Side-chain replacements in an antibody Fv directed at an SDR family oxidoreductase

The target was an SDR family oxidoreductase from Pseudomonadota: MQENKVIIITGGSSGIGRAAALRFANQGDKVLITGRRAGPIEKTMAEHQNIAGLIADTASAEDAERTIAEAIGKWGRLDTLVNNAGAGAIL

The starting antibody Fv had these heavy (H:) and light (L:) chains, each numbered sequentially: VH: EVQLEQSGAELMKPGASVKISCKATGYNVILHYLEWIKQRPGHSLEWIGEIVAFRGKEYYNEKVKGKVTFTADASSNTAYMQLSSLTSEDSAVYYCARQDFPGMYWGQGTTLTVSS VL: DIELTQSPATLSVTPGDSVSLSCRASQSVRERLHWYQQKSHESPRLLIKYAELSASGIPSRFSGSGSGTDFTLSINSVETEDFGVYFCQQTNKKPFTFGGGTKLDIK

Backbone model:
Amino acid sequence: MQENKVIIITGGSSGIGRAAALRFANQGDKVLITGRRAGPIEKTMAEHQNIAGLIADTASAEDAERTIAEAIGKWGRLDTLVNNAGAGAIL
Amino acid sequence: EVQLEQSGAELMKPGASVKISCKATGYNVILHYLEWIKQRPGHSLEWIGEIVAFRGKEYYNEKVKGKVTFTADASSNTAYMQLSSLTSEDSAVYYCARQDFPGMYWGQGTTLTVSS
Amino acid sequence: DIELTQSPATLSVTPGDSVSLSCRASQSVRERLHWYQQKSHESPRLLIKYAELSASGIPSRFSGSGSGTDFTLSINSVETEDFGVYFCQQTNKKPFTFGGGTKLDIK
Repeated sequence: MQENKVIIITGGSSGIGRAAALRFANQGDKVLITGRRAGPIEKTMAEHQNIAGLIADTASAEDAERTIAEAIGKWGRLDTLVNNAGAGAIL
Repeated sequence: EVQLEQSGAELMKPGASVKISCKATGYNVILHYLEWIKQRPGHSLEWIGEIVAFRGKEYYNEKVKGKVTFTADASSNTAYMQLSSLTSEDSAVYYCARQDFPGMYWGQGTTLTVSS
Repeated sequence: DIELTQSPATLSVTPGDSVSLSCRASQSVRERLHWYQQKSHESPRLLIKYAELSASGIPSRFSGSGSGTDFTLSINSVETEDFGVYFCQQTNKKPFTFGGGTKLDIK
């Protein structure tokens, strides 16, 4: 039985981040993507119901904390954080 | 479906205090920014401030210094704005709003009338 | 504080006309600029979020464009139910601010 994971992908509205978000969502995982612009985020969210979005500035500690709180508030846990360069697993 | 339901209209005398409520459904009000907005009759909308309950922080427009206090209650999923020392200039419609992406949701407004 | 200047202050049109409403920010607000319609004695209604994204249930005759400091709300073929006041709001920097509004008078 595969456990549904909760994943944050910063920069997940374009490029490799977007592709990763869709791959995880198609596996049944819950994915919160962040980026700078509403349009690309909204487009990516429309592609899969398991993808949620948040506008966040990666240089902002407040935005980073808010992003984590959003994932926990939506889905009760956070399993993985994919930060900008694909580095970092948390929790 | 996110909704913000505000308390009913208030008729108050000068010098009194009033507490306006904003009950959230469809999300946890503690985990999001919540804005408070004022509109006097015939005027534009005016941002009062915001509460960031999960951080224990409130931000107030300098124009309302000492006038307003924001709180939130996790068990009822309700935010509150208290206005003190009411004057006729506080007569307005007051809105709560969640304006962070992706959702932008507004309460229906609470009319406050302060009359001598 | 970021000042939002809306022009014109009042615009009188005949149903069927197409119009553009301007909102200019005193400094860049990126795309964090939103448009509202408010009819007499009603709550504001979100039309356009983030400069160009239509809110749910908004007729396609409403569209937004711009970024940075210059923003436009366009209404293609104005209908009689479109009369009211239109406000822009920026949410890029606190204190968040609203424009003074453009009143759209029909006929």

All structures and binding effects described here were predicted by computation, and none was measured.

The first mutant carried L:R30D, in CDR-L1, and was predicted to bind about as strongly as the starting design. The replacement reversed a charge, but neither the arginine nor the aspartate made a steady contact with the target. L:L53 gained a contact with target E42, to no evident advantage. The starting design remained the template, the best design so far and the parent of the next mutant.

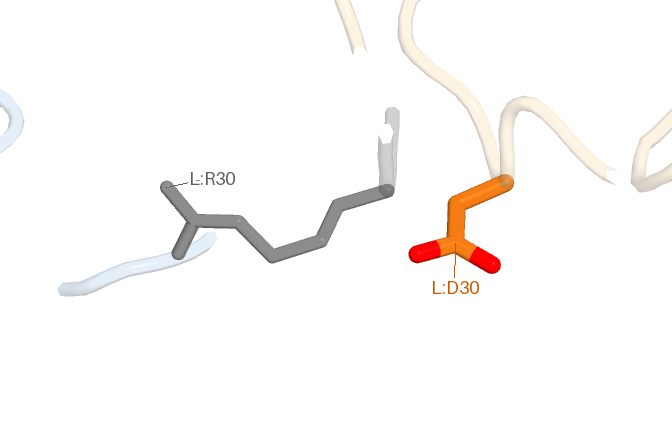
L:R30D, with the old side chain in gray and the new in orange; target residues, blue in other close-ups, are too distant to be drawn. Each close-up shows one of several predicted models, with close polar atoms joined by dashes; some don't hold up in repeat predictions, and the text doesn't count them.

Following H:Y59D in CDR-H2 and H:F101Y in CDR-H3, predicted binding was reduced. H:Y59 had only grazed target E62, whereas H:F101 had lain against a largely nonpolar target patch formed by helix residues A38, I41, E42 and M45 and strand residues G53, L54 and I55. The mutant could not be placed on the target with confidence. Burying a tyrosine hydroxyl in that patch may have been costly, but the two replacements were not tested separately. Neither was kept.

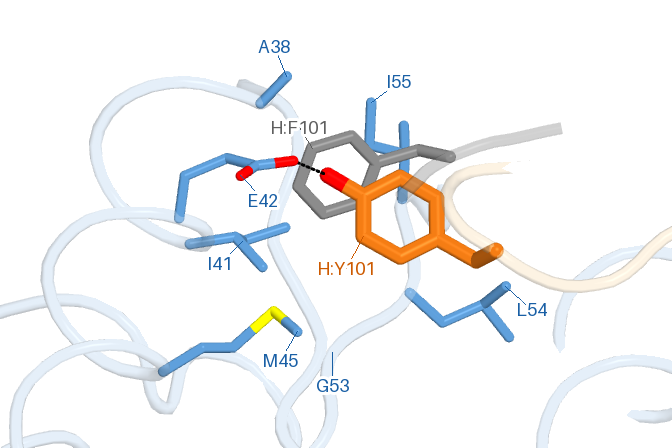
H:F101Y with target residues A38, I41, E42, M45, G53, L54 and I55.

Carrying H:F54Y, in CDR-H2, the binder formed a modelled interaction that roughly matched that of the template. The phenylalanine had rested on R66 and A69 of a second target helix, and the tyrosine retained only the contact with R66. Neither the added hydroxyl nor the lost contact appeared to matter much, and the template was unchanged.

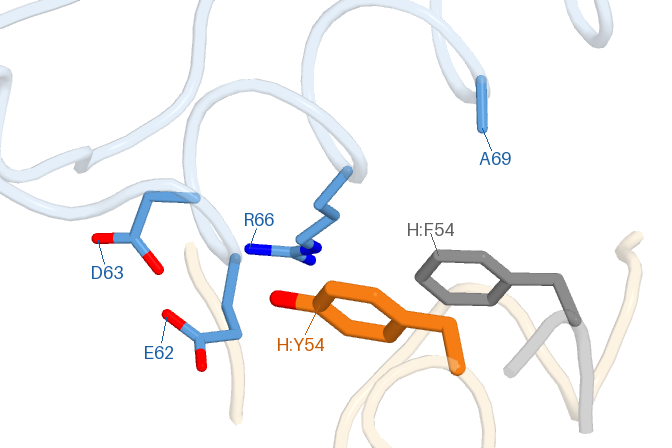
H:F54Y with target residues E62, D63, R66 and A69.

The predicted effect of H:P102T, in CDR-H3, was positive. The proline had packed against target M45, which the threonine only brushed, and the binder shifted on the target. H:L31 gained a contact with target I72, while H:H32 gave up its hydrogen bond to target E70 to lie against target G73 and bond to its backbone. Target R66 lost its contact with H:F54 and its salt bridge to H:D100. Proline restricts the backbone, so its removal may have let the loop, and with it the binder, settle more favorably. This mutant became the template.

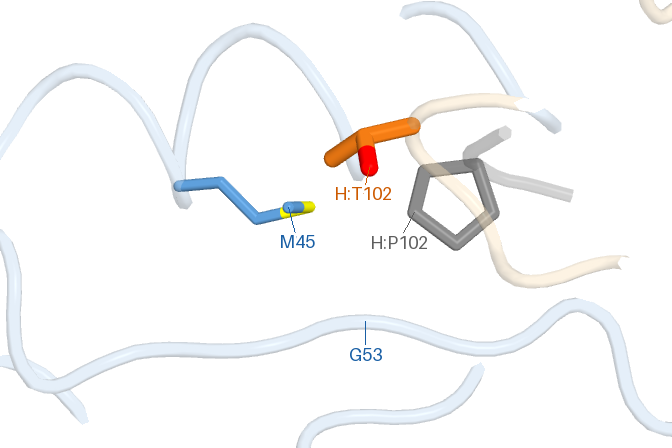
H:P102T with target residues M45 and G53.

When binding was computed for L:Y50W, in CDR-L2, the mutant bound about as strongly as the template. Tryptophan covered target A38 and I55 just as tyrosine had, which suggested that either aromatic ring suited this nonpolar surface. A salt bridge appeared between H:E35 and target R66 without a clear benefit, and the tyrosine was retained.

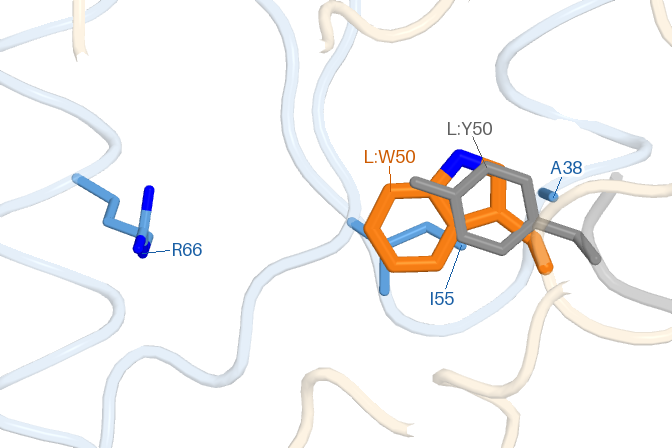
L:Y50W with target residues A38, I55 and R66.

After H:F101Q in CDR-H3 and L:L53K in CDR-L2 were introduced together, predicted binding was greatly reduced. In the template, H:F101 had contacted target A38, I41, E42, M45, G53 and I55, and L:L53 had lain against target A38 and E42. No reliable pose emerged for the mutant. Both replacements put polar groups where hydrophobic side chains had met the target, a plausible cause of the loss, although this mutant could not apportion it between them. The pair was discarded.

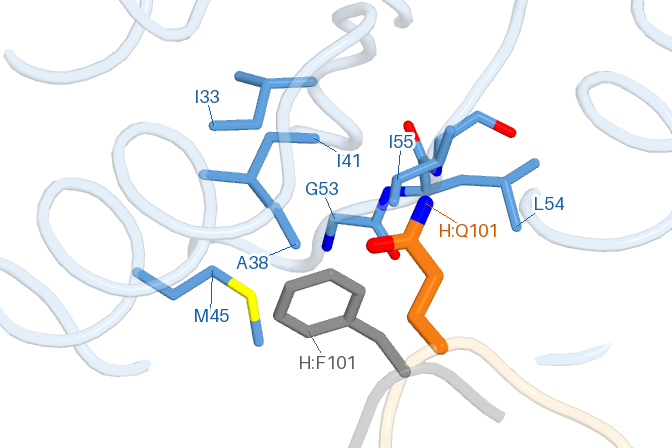
H:F101Q, superimposed on the template's pose, with target residues I33, A38, I41, M45, G53, L54 and I55.

With H:Y33L, in CDR-H1, the binder formed a predicted interaction far weaker than that of the template. The tyrosine had packed against target R66, and the leucine mutant had no dependable placement. An aromatic ring offers arginine a flat, electron-rich face that a branched aliphatic side chain lacks, which may explain why hydrophobicity alone did not suffice. The tyrosine stayed.

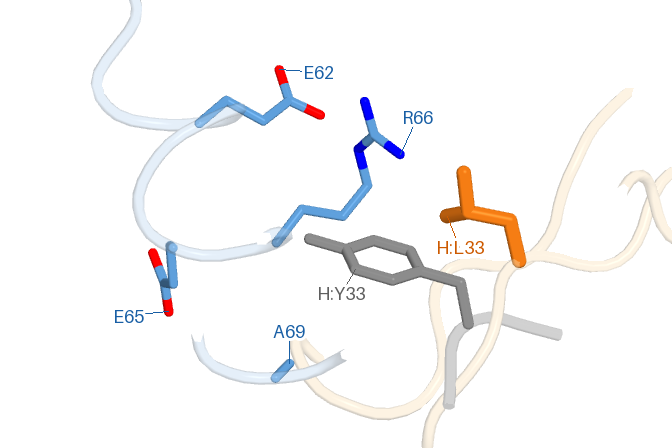
H:Y33L with target residues E62, E65, R66 and A69.

The computed effect of L:E31D, in CDR-L1, was essentially neutral. The glutamate had formed a salt bridge with R37 in a target loop, while the shorter aspartate only skimmed target R36, R37, A38 and I55. The neighboring L:R32 lost its salt bridge to target D63 and gained a hydrogen bond to the backbone of target R36. The new contacts may have offset the lost ones. The replacement was not adopted.

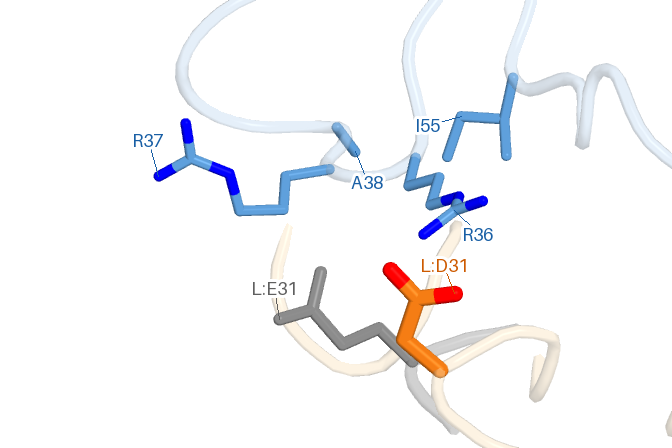
L:E31D with target residues R36, R37, A38 and I55.

The L:Y50R mutant was predicted to bind far less strongly than the template. The CDR-L2 tyrosine had covered target A38 and I55, and with arginine in its place the binder could not be positioned reliably. Since tryptophan had been tolerated, the likely difficulty was the exchange of an aromatic face for a flexible, charged side chain against nonpolar residues. The template was left as it was.

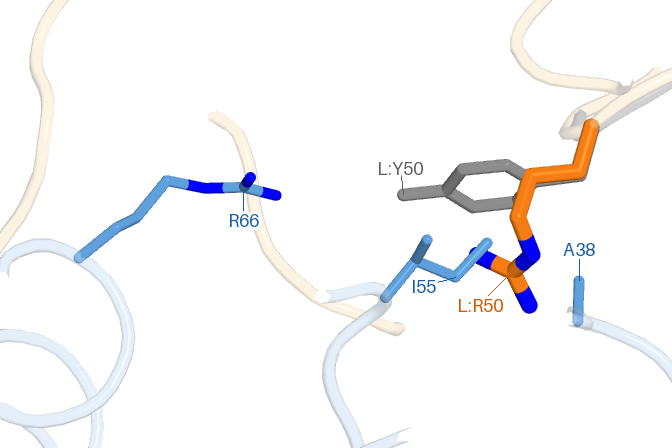
L:Y50R, superimposed on the template's pose, with target residues A38, I55 and R66.

Following L:L53K alone, modelled binding fell sharply. The leucine had packed against target A38 and E42. Lysine might in principle have paired with that glutamate, but no trustworthy pose was found, and the position seemed to need nonpolar packing more than a complementary charge. The replacement was dropped. Because it produced a large loss by itself, the earlier double mutant gave no separate verdict on H:F101Q.

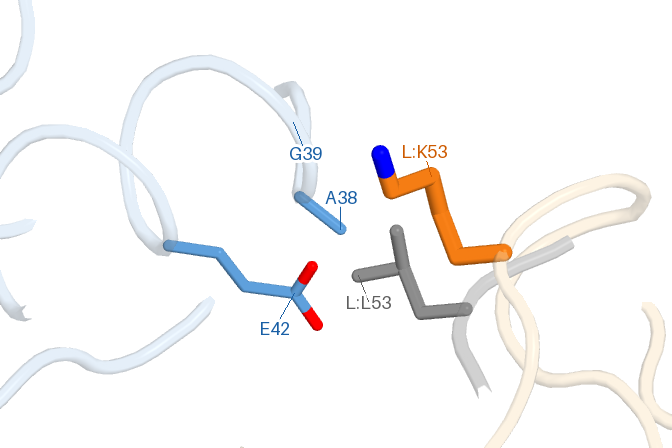
L:L53K with target residues A38, G39 and E42.

Carrying H:V52L in CDR-H2 and H:Q99F in CDR-H3, the binder formed a stronger predicted interaction than the template did. The valine had made no steady contact, and the longer leucine just reached target A69. Neither glutamine nor phenylalanine at H:99 engaged the target consistently. Elsewhere, L:R32 came to rest on target I55, and H:L31 lost its contact with target I72. These small changes did not readily explain the gain, and neither replacement could be credited alone. Both entered the template.

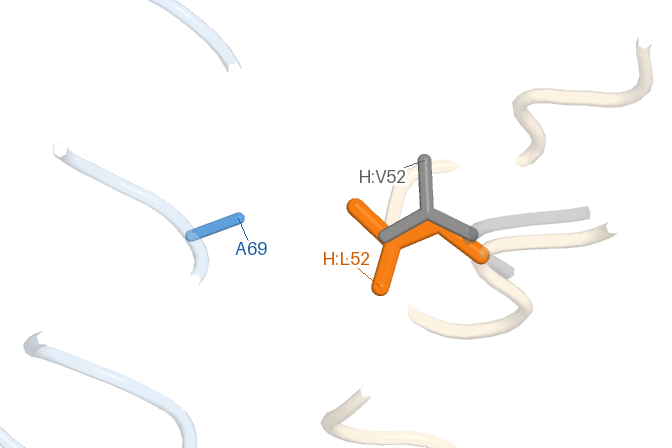
H:V52L with target residue A69.

The effect of H:F54S on predicted binding was positive. By this stage the CDR-H2 phenylalanine lay against target I72. The serine made no lasting contact, and L:K94 also ceased to pack on target E62, so the contacts did not account for the improvement. Tyrosine had made little difference here in the starting design; possibly a bulky ring was a hindrance in the shifted pose, and a small polar residue relieved it. The serine was carried forward.

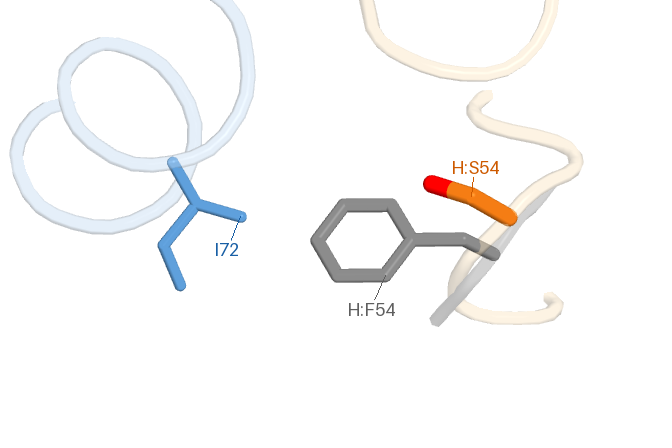
H:F54S with target residue I72.

L:R30D was then assessed again, and the mutant was predicted to bind more strongly than the current template. The arginine, out of steady contact in the starting design, now formed salt bridges with target D57 and D63. The aspartate paired instead with target R36, and L:K94 regained its packing on target E62. An acidic side chain may have better suited the basic loop bearing target R36 and R37. The contrast with the first mutant suggested that the charge mattered only once this position had come within reach of the target. This mutant became the template.

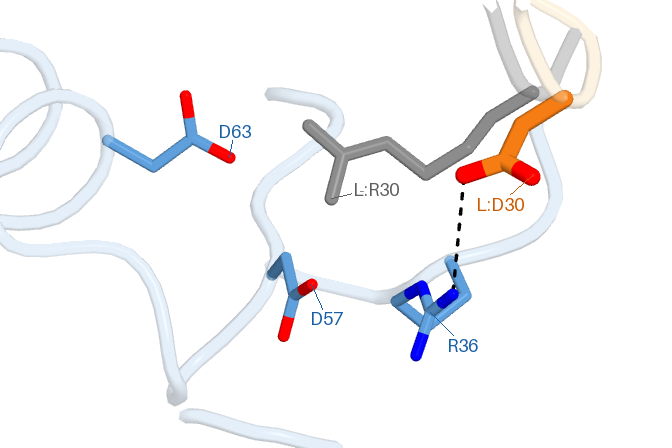
L:R30D with target residues R36, D57 and D63.

Following L:N92K and L:K94I, both in CDR-L3, computed binding was enhanced. The asparagine had made no steady contact, and the lysine that replaced it lightly touched target D63. L:K94 had packed against target E62 and formed a salt bridge with it, but had also held its positive charge close to target R66, which the isoleucine merely grazed. L:R32 gained a hydrogen bond to the backbone of target I55. Relief of charge repulsion may have outweighed the lost salt bridge, although neither replacement was tested alone. Both were kept.

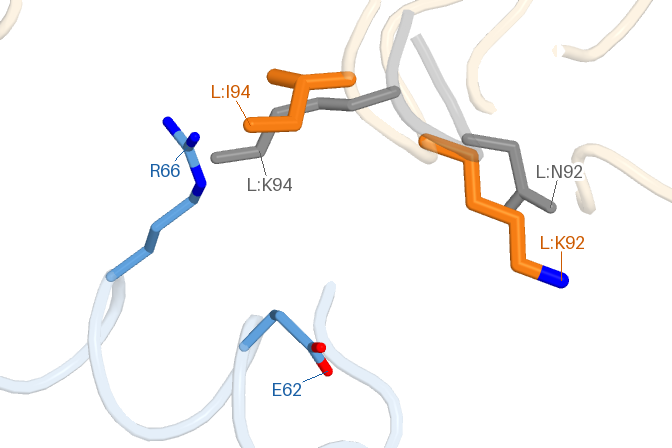
L:K94I and L:N92K with target residues E62 and R66.

With H:N28I, in CDR-H1, the binder's predicted interaction approximately matched that of the template. Neither side chain made a stable contact with the target, so the change from polar to hydrophobic presumably had little to act on. The asparagine was retained.

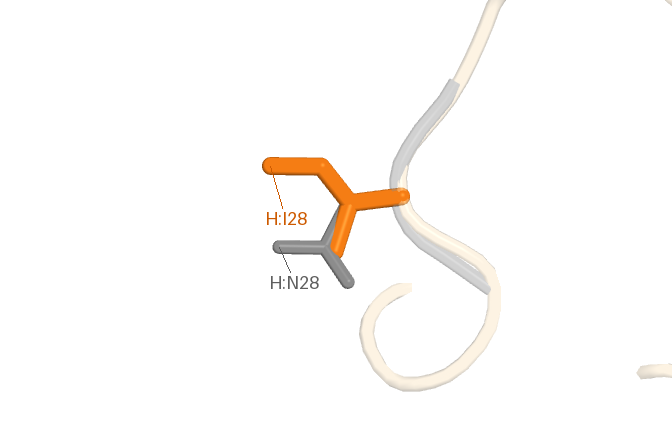
H:N28I, with no target residue near enough to be drawn.

The modelled effect of H:R98Q, at the base of CDR-H3, was about neutral. The arginine had made only marginal contact with target E70, and the glutamine made none that persisted. H:D100 gained a salt bridge to target K74, without a discernible net benefit. The replacement was not carried forward.

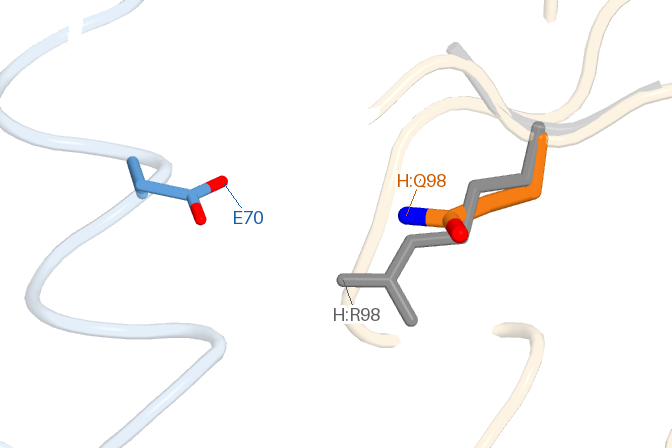
H:R98Q with target residue E70.

The best design overall combined H:V52L, H:F54S, H:Q99F and H:P102T with L:R30D, L:N92K and L:K94I. Its interface was modelled with confidence, and it was predicted to bind far more strongly than the starting design.

Its sequences were: VH: EVQLEQSGAELMKPGASVKISCKATGYNVILHYLEWIKQRPGHSLEWIGEILASRGKEYYNEKVKGKVTFTADASSNTAYMQLSSLTSEDSAVYYCARFDFTGMYWGQGTTLTVSS VL: DIELTQSPATLSVTPGDSVSLSCRASQSVDERLHWYQQKSHESPRLLIKYAELSASGIPSRFSGSGSGTDFTLSINSVETEDFGVYFCQQTKKIPFTFGGGTKLDIK

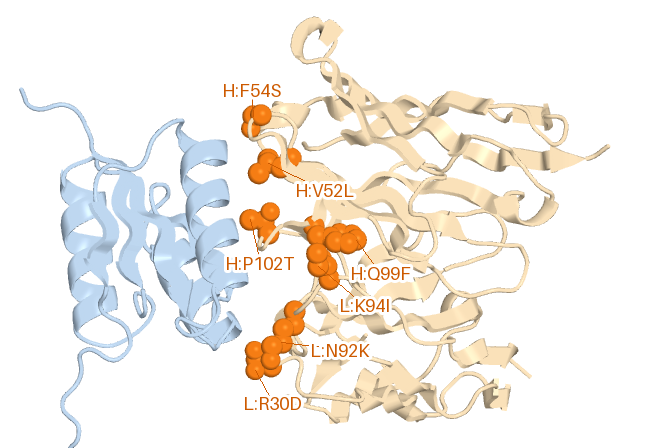
The final complex, with the target in pale blue, the binder in pale orange and the side chains that differ from the start as orange spheres.

Taken together, the predictions favored a binder that covered the target's nonpolar helix and strand surface with hydrophobic side chains. In the final complex, H:F101 lay against target A38, I41, E42, M45 and G53, L:Y50 against target A38 and I55, and L:L53 against target A38 and E42. L:50 accepted either tyrosine or tryptophan, and L:53 favored leucine over lysine. The case for phenylalanine at H:101 rested mainly on its contacts, since it was never replaced alone. On the second target helix, the predictions favored the aromatic ring of H:Y33 against target R66, while H:L31 and H:H32 met target G73.

Around these contacts, the favored design matched the target's charges. L:D30 and L:E31 paired with target R36 and R37, H:E50 with target R66, and L:R32, L:K49 and H:K57 with target D63, E42 and E65, respectively. The predictions also preferred threonine to proline at H:102 and, in the shifted pose, a small serine at H:54. They supported H:L52 with H:F99, and L:K92 with L:I94, only as pairs. The choices they argued against were a positive charge at L:50 or L:53, the loss of the ring at H:33 and, more tentatively, a polar group at H:101 or a lysine close to target R66.